The target was a Ppx/GppA phosphatase domain-containing protein from Burkholderiales, possibly just one domain of it. The site was a mostly helical surface, with a hydrophobic patch next to a run of acidic side chains.

Target sequence: MSGERVFLRLGATATWLERDGDEDQGRSLALDVGSASTAQRFFRGDLPTPLELERAIDHVEDELMRAVAWTAGRSTLVADHPLVRALAQAEGPAGAVLTREVVEGLFQRLASGALGDPSALRGLPAGKEAAATLLILRELMHHLGFSQVVVAPPSPGAALP

Starting design, an 81-residue minibinder: SIIELLRHIKSEDDIYLFLRALFERMADQDDDEVDEIIDEIIDFLSPDEREEFRRRRRRRHNRYDYIFLIFRLLQRRLRRQ

The predicted pose of the binder on its target:
Amino acid sequence: MSGERVFLRLGATATWLERDGDEDQGRSLALDVGSASTAQRFFRGDLPTPLELERAIDHVEDELMRAVAWTAGRSTLVADHPLVRALAQAEGPAGAVLTREVVEGLFQRLASGALGDPSALRGLPAGKEAAATLLILRELMHHLGFSQVVVAPPSPGAALP
Amino acid sequence: SIIELLRHIKSEDDIYLFLRALFERMADQDDDEVDEIIDEIIDFLSPDEREEFRRRRRRRHNRYDYIFLIFRLLQRRLRRQ
């Protein structure tokens, strides 16, 4: 059913979630975590340190608690985001889905790099904003119970900024 | 053993060595062995550090989140020497 999906927009300063048909809690929710704002607040360089990751995780978890009830019973995120698309394309022939397990594995490679294994970072998108995006996506899926992210097809003409 | 690495931490490099070993063991072991290692780490900590670990642990659902928390606590202990 379409009611099990939540539409996700990972922005620079905020994350937006949208769903169908729940009038008590509204159809959209904004969370005060974003890729640029999280990276700027917590990460000094392109590779976060273990302490920086700890602090970012703690902050993102605090903000996500607002969404637990709102997302309950929904297991699929739908996203139109360049990083999500790139990661999904790298993972399989269809290039359209990232499972929670794949996202956790990608985060584990970032964690391994932060612990001093630079070979774990080969093939991951570079930069502190990419690290923040992956961290936020991982925290969303883990804490709010999403098992997969489906890549939305690009919308011709309507997706122009 | 990985517990012997914990007991012989004398530098930040030793913390990285210990946590890499723990990270690799978490990938290959079930949660019961990881929980046993976490219990040994808790026994190593001071009362204030144990309270902080318990408070932050309540929100963590993934064993890799424990690694960064453990790094924080071990680095703080090393600085107090």

Every structure and outcome here was computed by a prediction model, and no binding was measured. Changes were always made in the binder, and each mutant was compared with the parent, the best design up to that point.

## Mutant 1: L69H+F71Q

In the binder's fifth helix, Leu69 lay against the target's Glu54, and Phe71 covered its Pro50 and Leu51. Predicted affinity was far lower with L69H+F71Q. No reliable pose emerged, so new contacts could not be read. Making two hydrophobic positions polar probably cost packing, though neither change could be blamed alone.

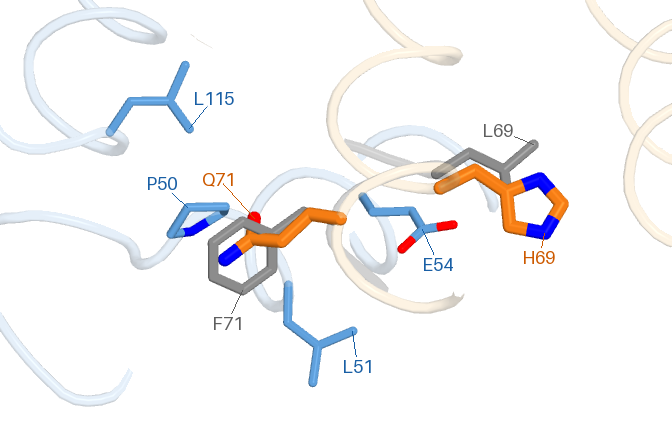
L69H+F71Q near target Pro50, Leu51, Glu54 and Leu115, with old side chains gray, new ones orange and target residues blue. These views use one predicted model apiece and draw its polar contacts as dashes; some don't hold up in repeat predictions, and the text doesn't count them.

## Mutant 2: R56K

Arg56, in the binder's fourth helix, formed a salt bridge with the target's Asp58. The predicted effect of R56K was positive, and this mutant became the parent. Lysine kept both the charge and the bridge, so the contacts offered no clear reason for the gain.

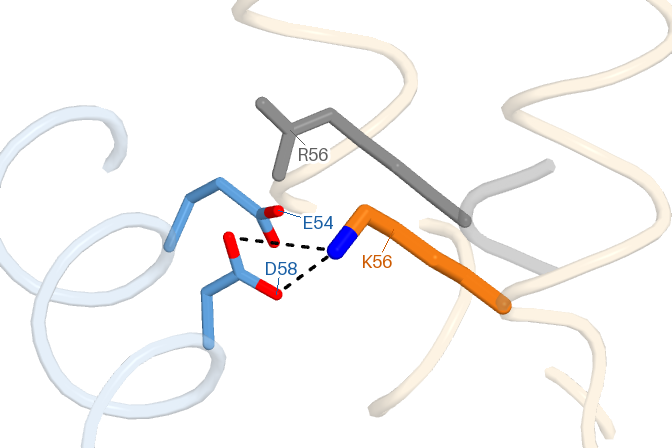
R56K beside target Glu54 and Asp58.

## Mutant 3: R63E+I67V

In the fifth helix, Arg63 had no lasting contact with the target, while Ile67 grazed its Leu115. R63E+I67V was expected to be a weaker binder and was dropped. Glu63 stayed off the interface, and Val67 actually packed against Leu115. Reversing a charge near an acidic surface may have hurt, but that change was never tested alone.

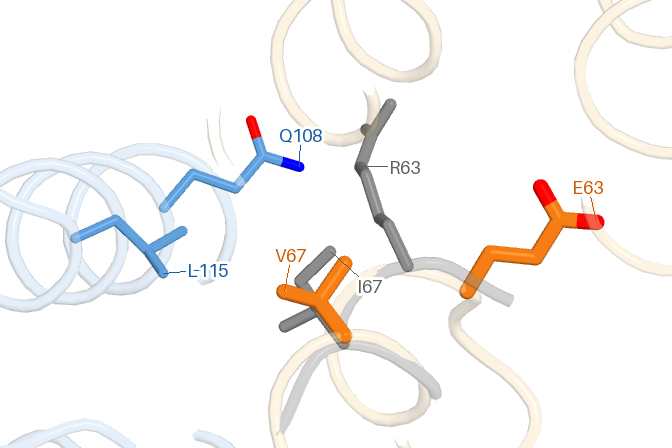
R63E+I67V with target Gln108 and Leu115.

## Mutant 4: N62E+L69I

The binder's loop residue Asn62 had no stable contact in this parent; Leu69 packed against the target's Glu54 and made a backbone hydrogen bond with it. With N62E+L69I, predicted affinity was higher, and both changes were kept. Glu62 rested on the target's His142 and Glu104, despite sharing the latter's charge, while Ile69 only brushed Glu54. The binder's Lys56 also gained a bridge to Glu54, and its Arg20 hydrogen-bonded to target Ser112 in place of Gly116. The benefit may have come from this wider adjustment.

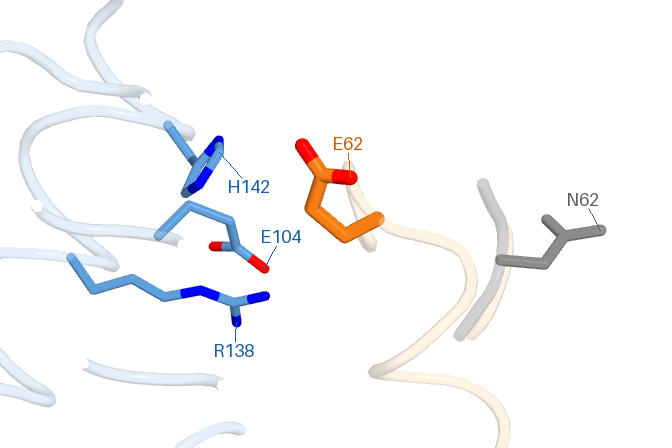
N62E near target Glu104, Arg138 and His142, with the old binder laid onto the new pose.

## Mutant 5: F68L

Phe68, in the fifth helix, sat among the target's Pro50, Leu53, Glu54, Ile57, Phe107 and Ala111. F68L was expected to be a stronger binder and became the parent. Leucine gave up Ile57 and Ala111 but held the rest, and the binder's Arg59 gained packing on target Met65. A smaller hydrophobic side chain perhaps let the helix seat more comfortably.

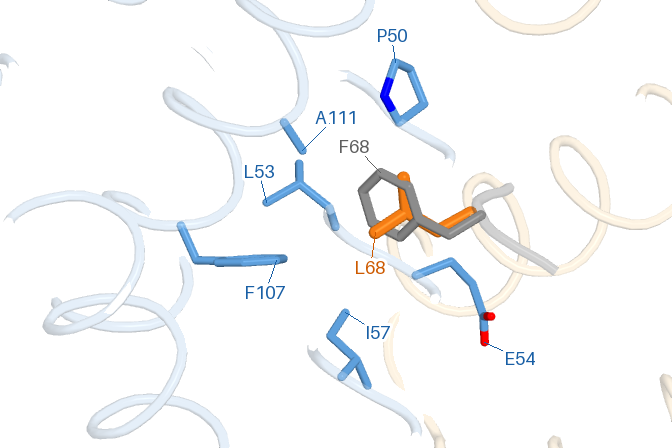
F68L among target Pro50, Leu53, Glu54, Ile57, Phe107 and Ala111.

## Mutant 6: I69A

The binder's Ile69 made only glancing contact with target Glu54. The predicted effect of I69A was strongly negative. Alanine grazed Glu54 too, and the binder's Arg59 lost a backbone hydrogen bond to target His143. This hardly explained so large a drop; the bulk of isoleucine may have supported the binder's own structure.

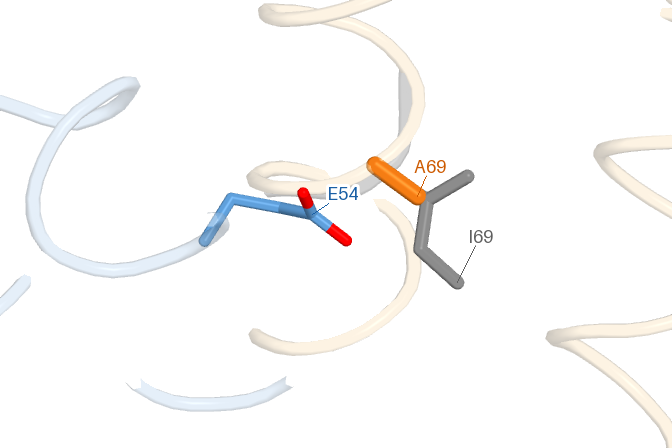
I69A beside target Glu54.

## Mutant 7: I69N+F71M

Ile69 skimmed the target's Glu54, while Phe71 lay over its Pro50 and Leu51. I69N+F71M was expected to be a much weaker binder. Its pose was too uncertain to interpret. A polar residue at 69 and the loss of the ring at 71 could each have contributed.

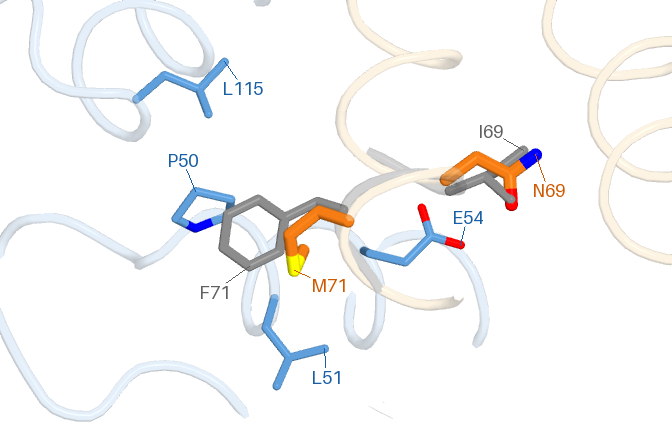
I69N+F71M near target Pro50, Leu51, Glu54 and Leu115.

## Mutant 8: R60Y+I69M

From the binder's loop, Arg60 formed salt bridges with the target's Glu54, Asp58 and Glu61 and packed against Ile57 and Glu61; Ile69 just reached Glu54. Predicted affinity was much lower for R60Y+I69M. Tyr60 merely brushed Ile57 and Glu61, while Met69 still grazed Glu54. Removing a positive charge from this acidic cluster was a likely cause, although methionine may have shared the blame.

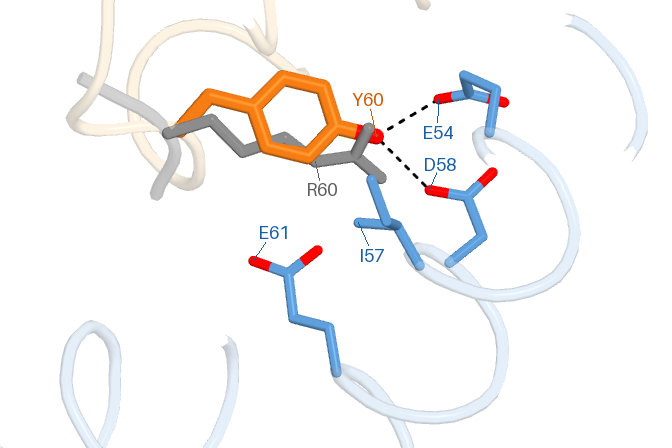
R60Y facing target Glu54, Ile57, Asp58 and Glu61.

## Mutant 9: K56I+F71H

The binder's Lys56 was paired with target Glu54, and Phe71 rested on target Pro50 and Leu51. K56I+F71H had a large negative predicted effect. Ile56 made no lasting contact, whereas His71 still packed where phenylalanine had. The lost salt bridge, a more polar ring on a hydrophobic surface, or both could have been responsible.

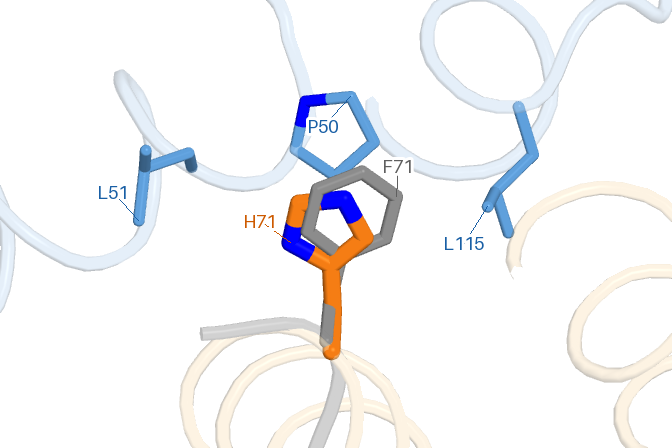
F71H with target Pro50, Leu51 and Leu115.

## Mutant 10: R59Y

Arg59, in the fourth helix, packed against the target's Glu61 and Met65 and made a backbone hydrogen bond with its His143. R59Y left predicted affinity about the same, and the parent was retained. Tyrosine only skimmed Glu61 and His143, suggesting that this arginine's contacts contributed little.

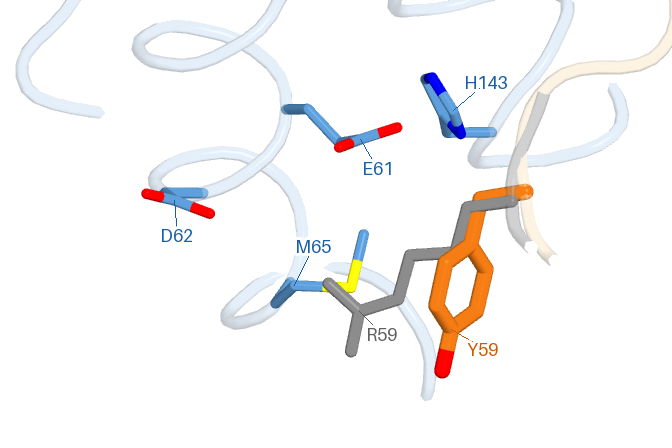
R59Y near target Glu61, Asp62, Met65 and His143.

## Mutant 11: Y16I+R60K

Tyr16, in the binder's second helix, packed on target Pro50 and Leu115, while Arg60 engaged the acidic cluster and Ile57. A far weaker binder was expected from Y16I+R60K. Ile16 lost Pro50 and scarcely reached Leu115. Lys60 kept the bridges to Asp58 and Glu61 but lost the one to Glu54, along with the packing. The ring's reach and arginine's broad charged group may both have mattered.

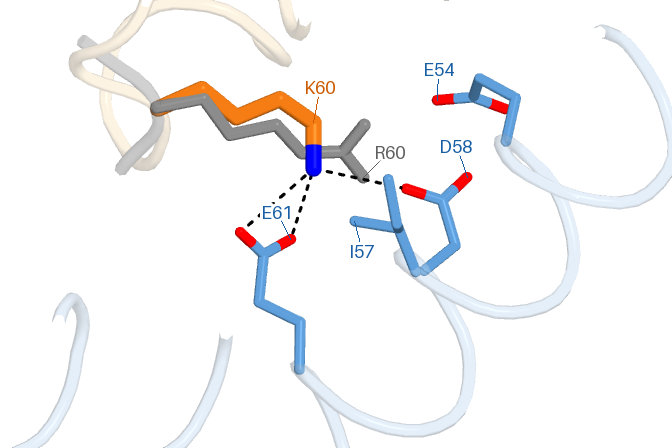
R60K facing target Glu54, Ile57, Asp58 and Glu61.

## Mutant 12: V34A

Val34, in the binder's third helix, lay away from the interface. The predicted effect of V34A was roughly neutral, and it was not carried forward. Alanine made no target contact either. The binder's Arg60 lost its packing on target Ile57 and Glu61, apparently at little cost.

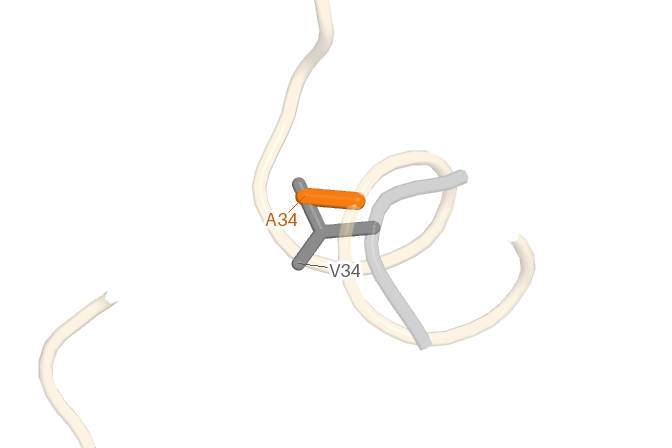
V34A, with no target residue close enough to be drawn.

## Mutant 13: F71M

The ring of Phe71 spanned the target's Pro50 and Leu51. With F71M alone, predicted affinity was lower. Methionine held Pro50 but lost Leu51, so a broad hydrophobic ring seemed the better cover. The drop was milder than with I69N+F71M, implying that Asn69 had added a penalty of its own.

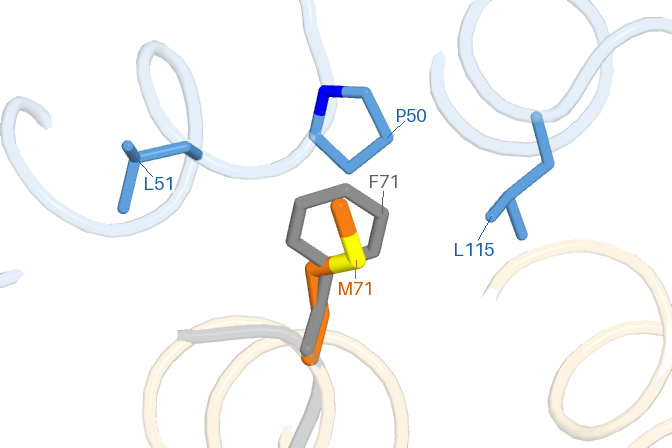
F71M with target Pro50, Leu51 and Leu115.

## Mutant 14: R72H

Arg72, in the fifth helix, packed on the target's Leu51 and Glu54 and bridged to Glu54 and Asp58, though it lay near the like-charged Arg55. The predicted effect of R72H was negative. Histidine preserved the packing but neither bridge. Being shorter and mostly uncharged, it probably could not serve the acidic residues as arginine had.

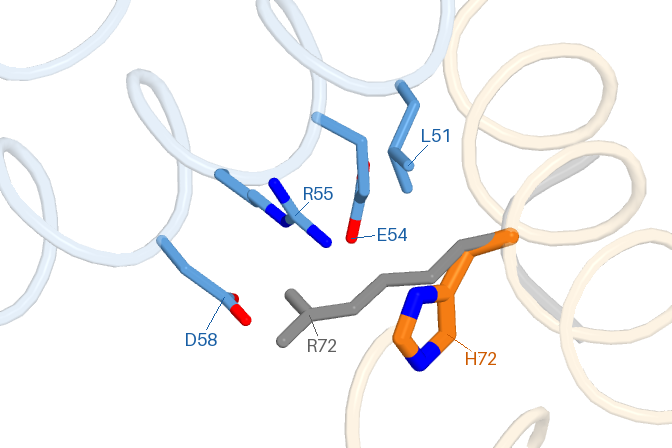
R72H near target Leu51, Glu54, Arg55 and Asp58.

## Mutant 15: S11N+Y64I

Ser11, in a binder loop, had no steady target contact, and Tyr64, in the fifth helix, leaned on the target's Gln108. Predicted affinity was higher for S11N+Y64I, which became the parent. Asn11 remained off the interface, while Ile64 kept Gln108 and added the target's Phe107 and Ala111. A closer hydrophobic fit at 64 was a plausible reason, though the two changes were not separated.

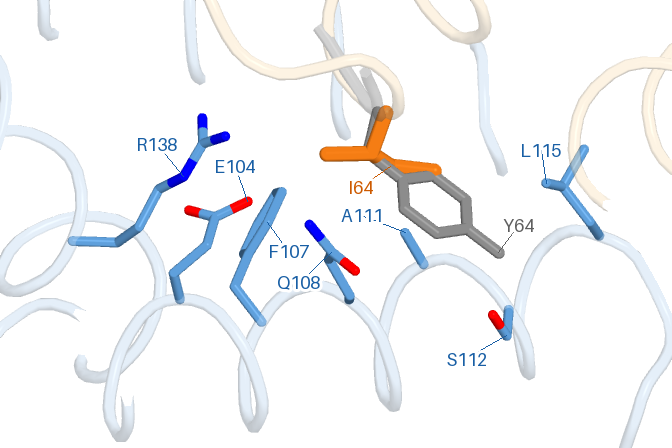
Y64I among target residues including Phe107, Gln108 and Ala111.

## Mutant 16: I67L

The binder's Ile67 now packed against target Leu115. I67L was expected to bind about as well as the parent and was not kept. Leu67 only grazed Leu115, but the binder's Leu19 gained contact with it, perhaps compensating.

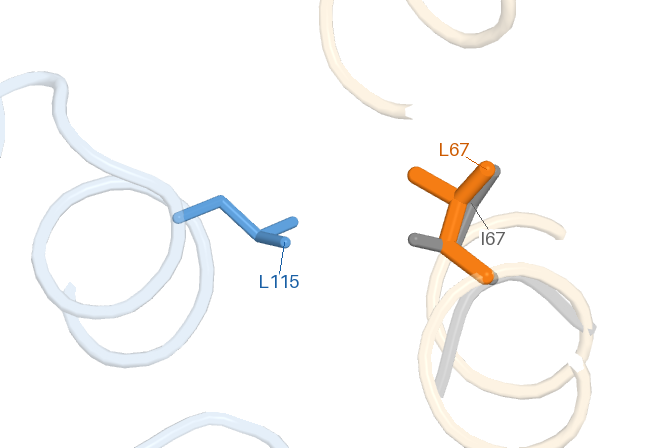
I67L beside target Leu115.

## The final design

The best design was mutant 15, carrying S11N+R56K+N62E+Y64I+F68L+L69I. Its predicted affinity was far higher than that of the start, and its interface was modelled with confidence.

Final sequence: SIIELLRHIKNEDDIYLFLRALFERMADQDDDEVDEIIDEIIDFLSPDEREEFRRKRRRRHERIDYILIIFRLLQRRLRRQ

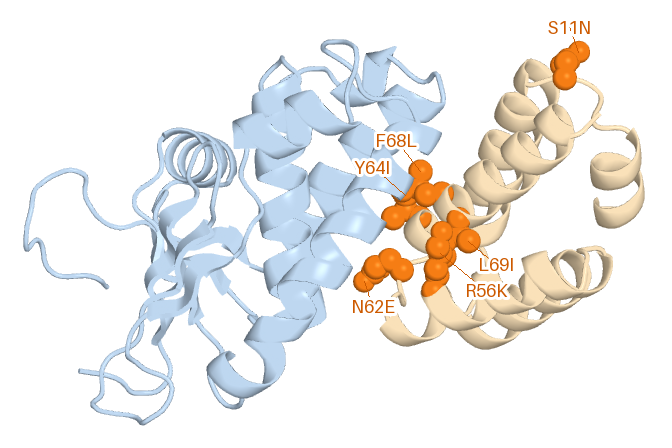
The final complex, with the target pale blue, the binder pale orange and side chains that differ from the start as orange spheres.

## What the target wanted

On the hydrophobic patch, the predictions favored binder side chains of well-matched shape: phenylalanine at 71 over the target's Pro50 and Leu51, and the smaller leucine at 68 against Pro50, Glu54 and Phe107. Isoleucine at 64, against Phe107, Gln108 and Ala111, and tyrosine at 16, across Pro50 and Leu115, also looked suitable, though both were tested only in paired changes.

Opposite the target's Glu54, Asp58 and Glu61, they favored positive charge on the binder: arginine at 72, probably arginine at 60, and lysine at 56. Binder position 69 did best with a branched hydrophobic residue, despite hardly touching the target, while 34, 59 and 67 tolerated the single changes tried.

The predictions argued against shrinking position 69 to alanine, replacing the phenylalanine at 71, or removing the positive charges facing the acidic cluster.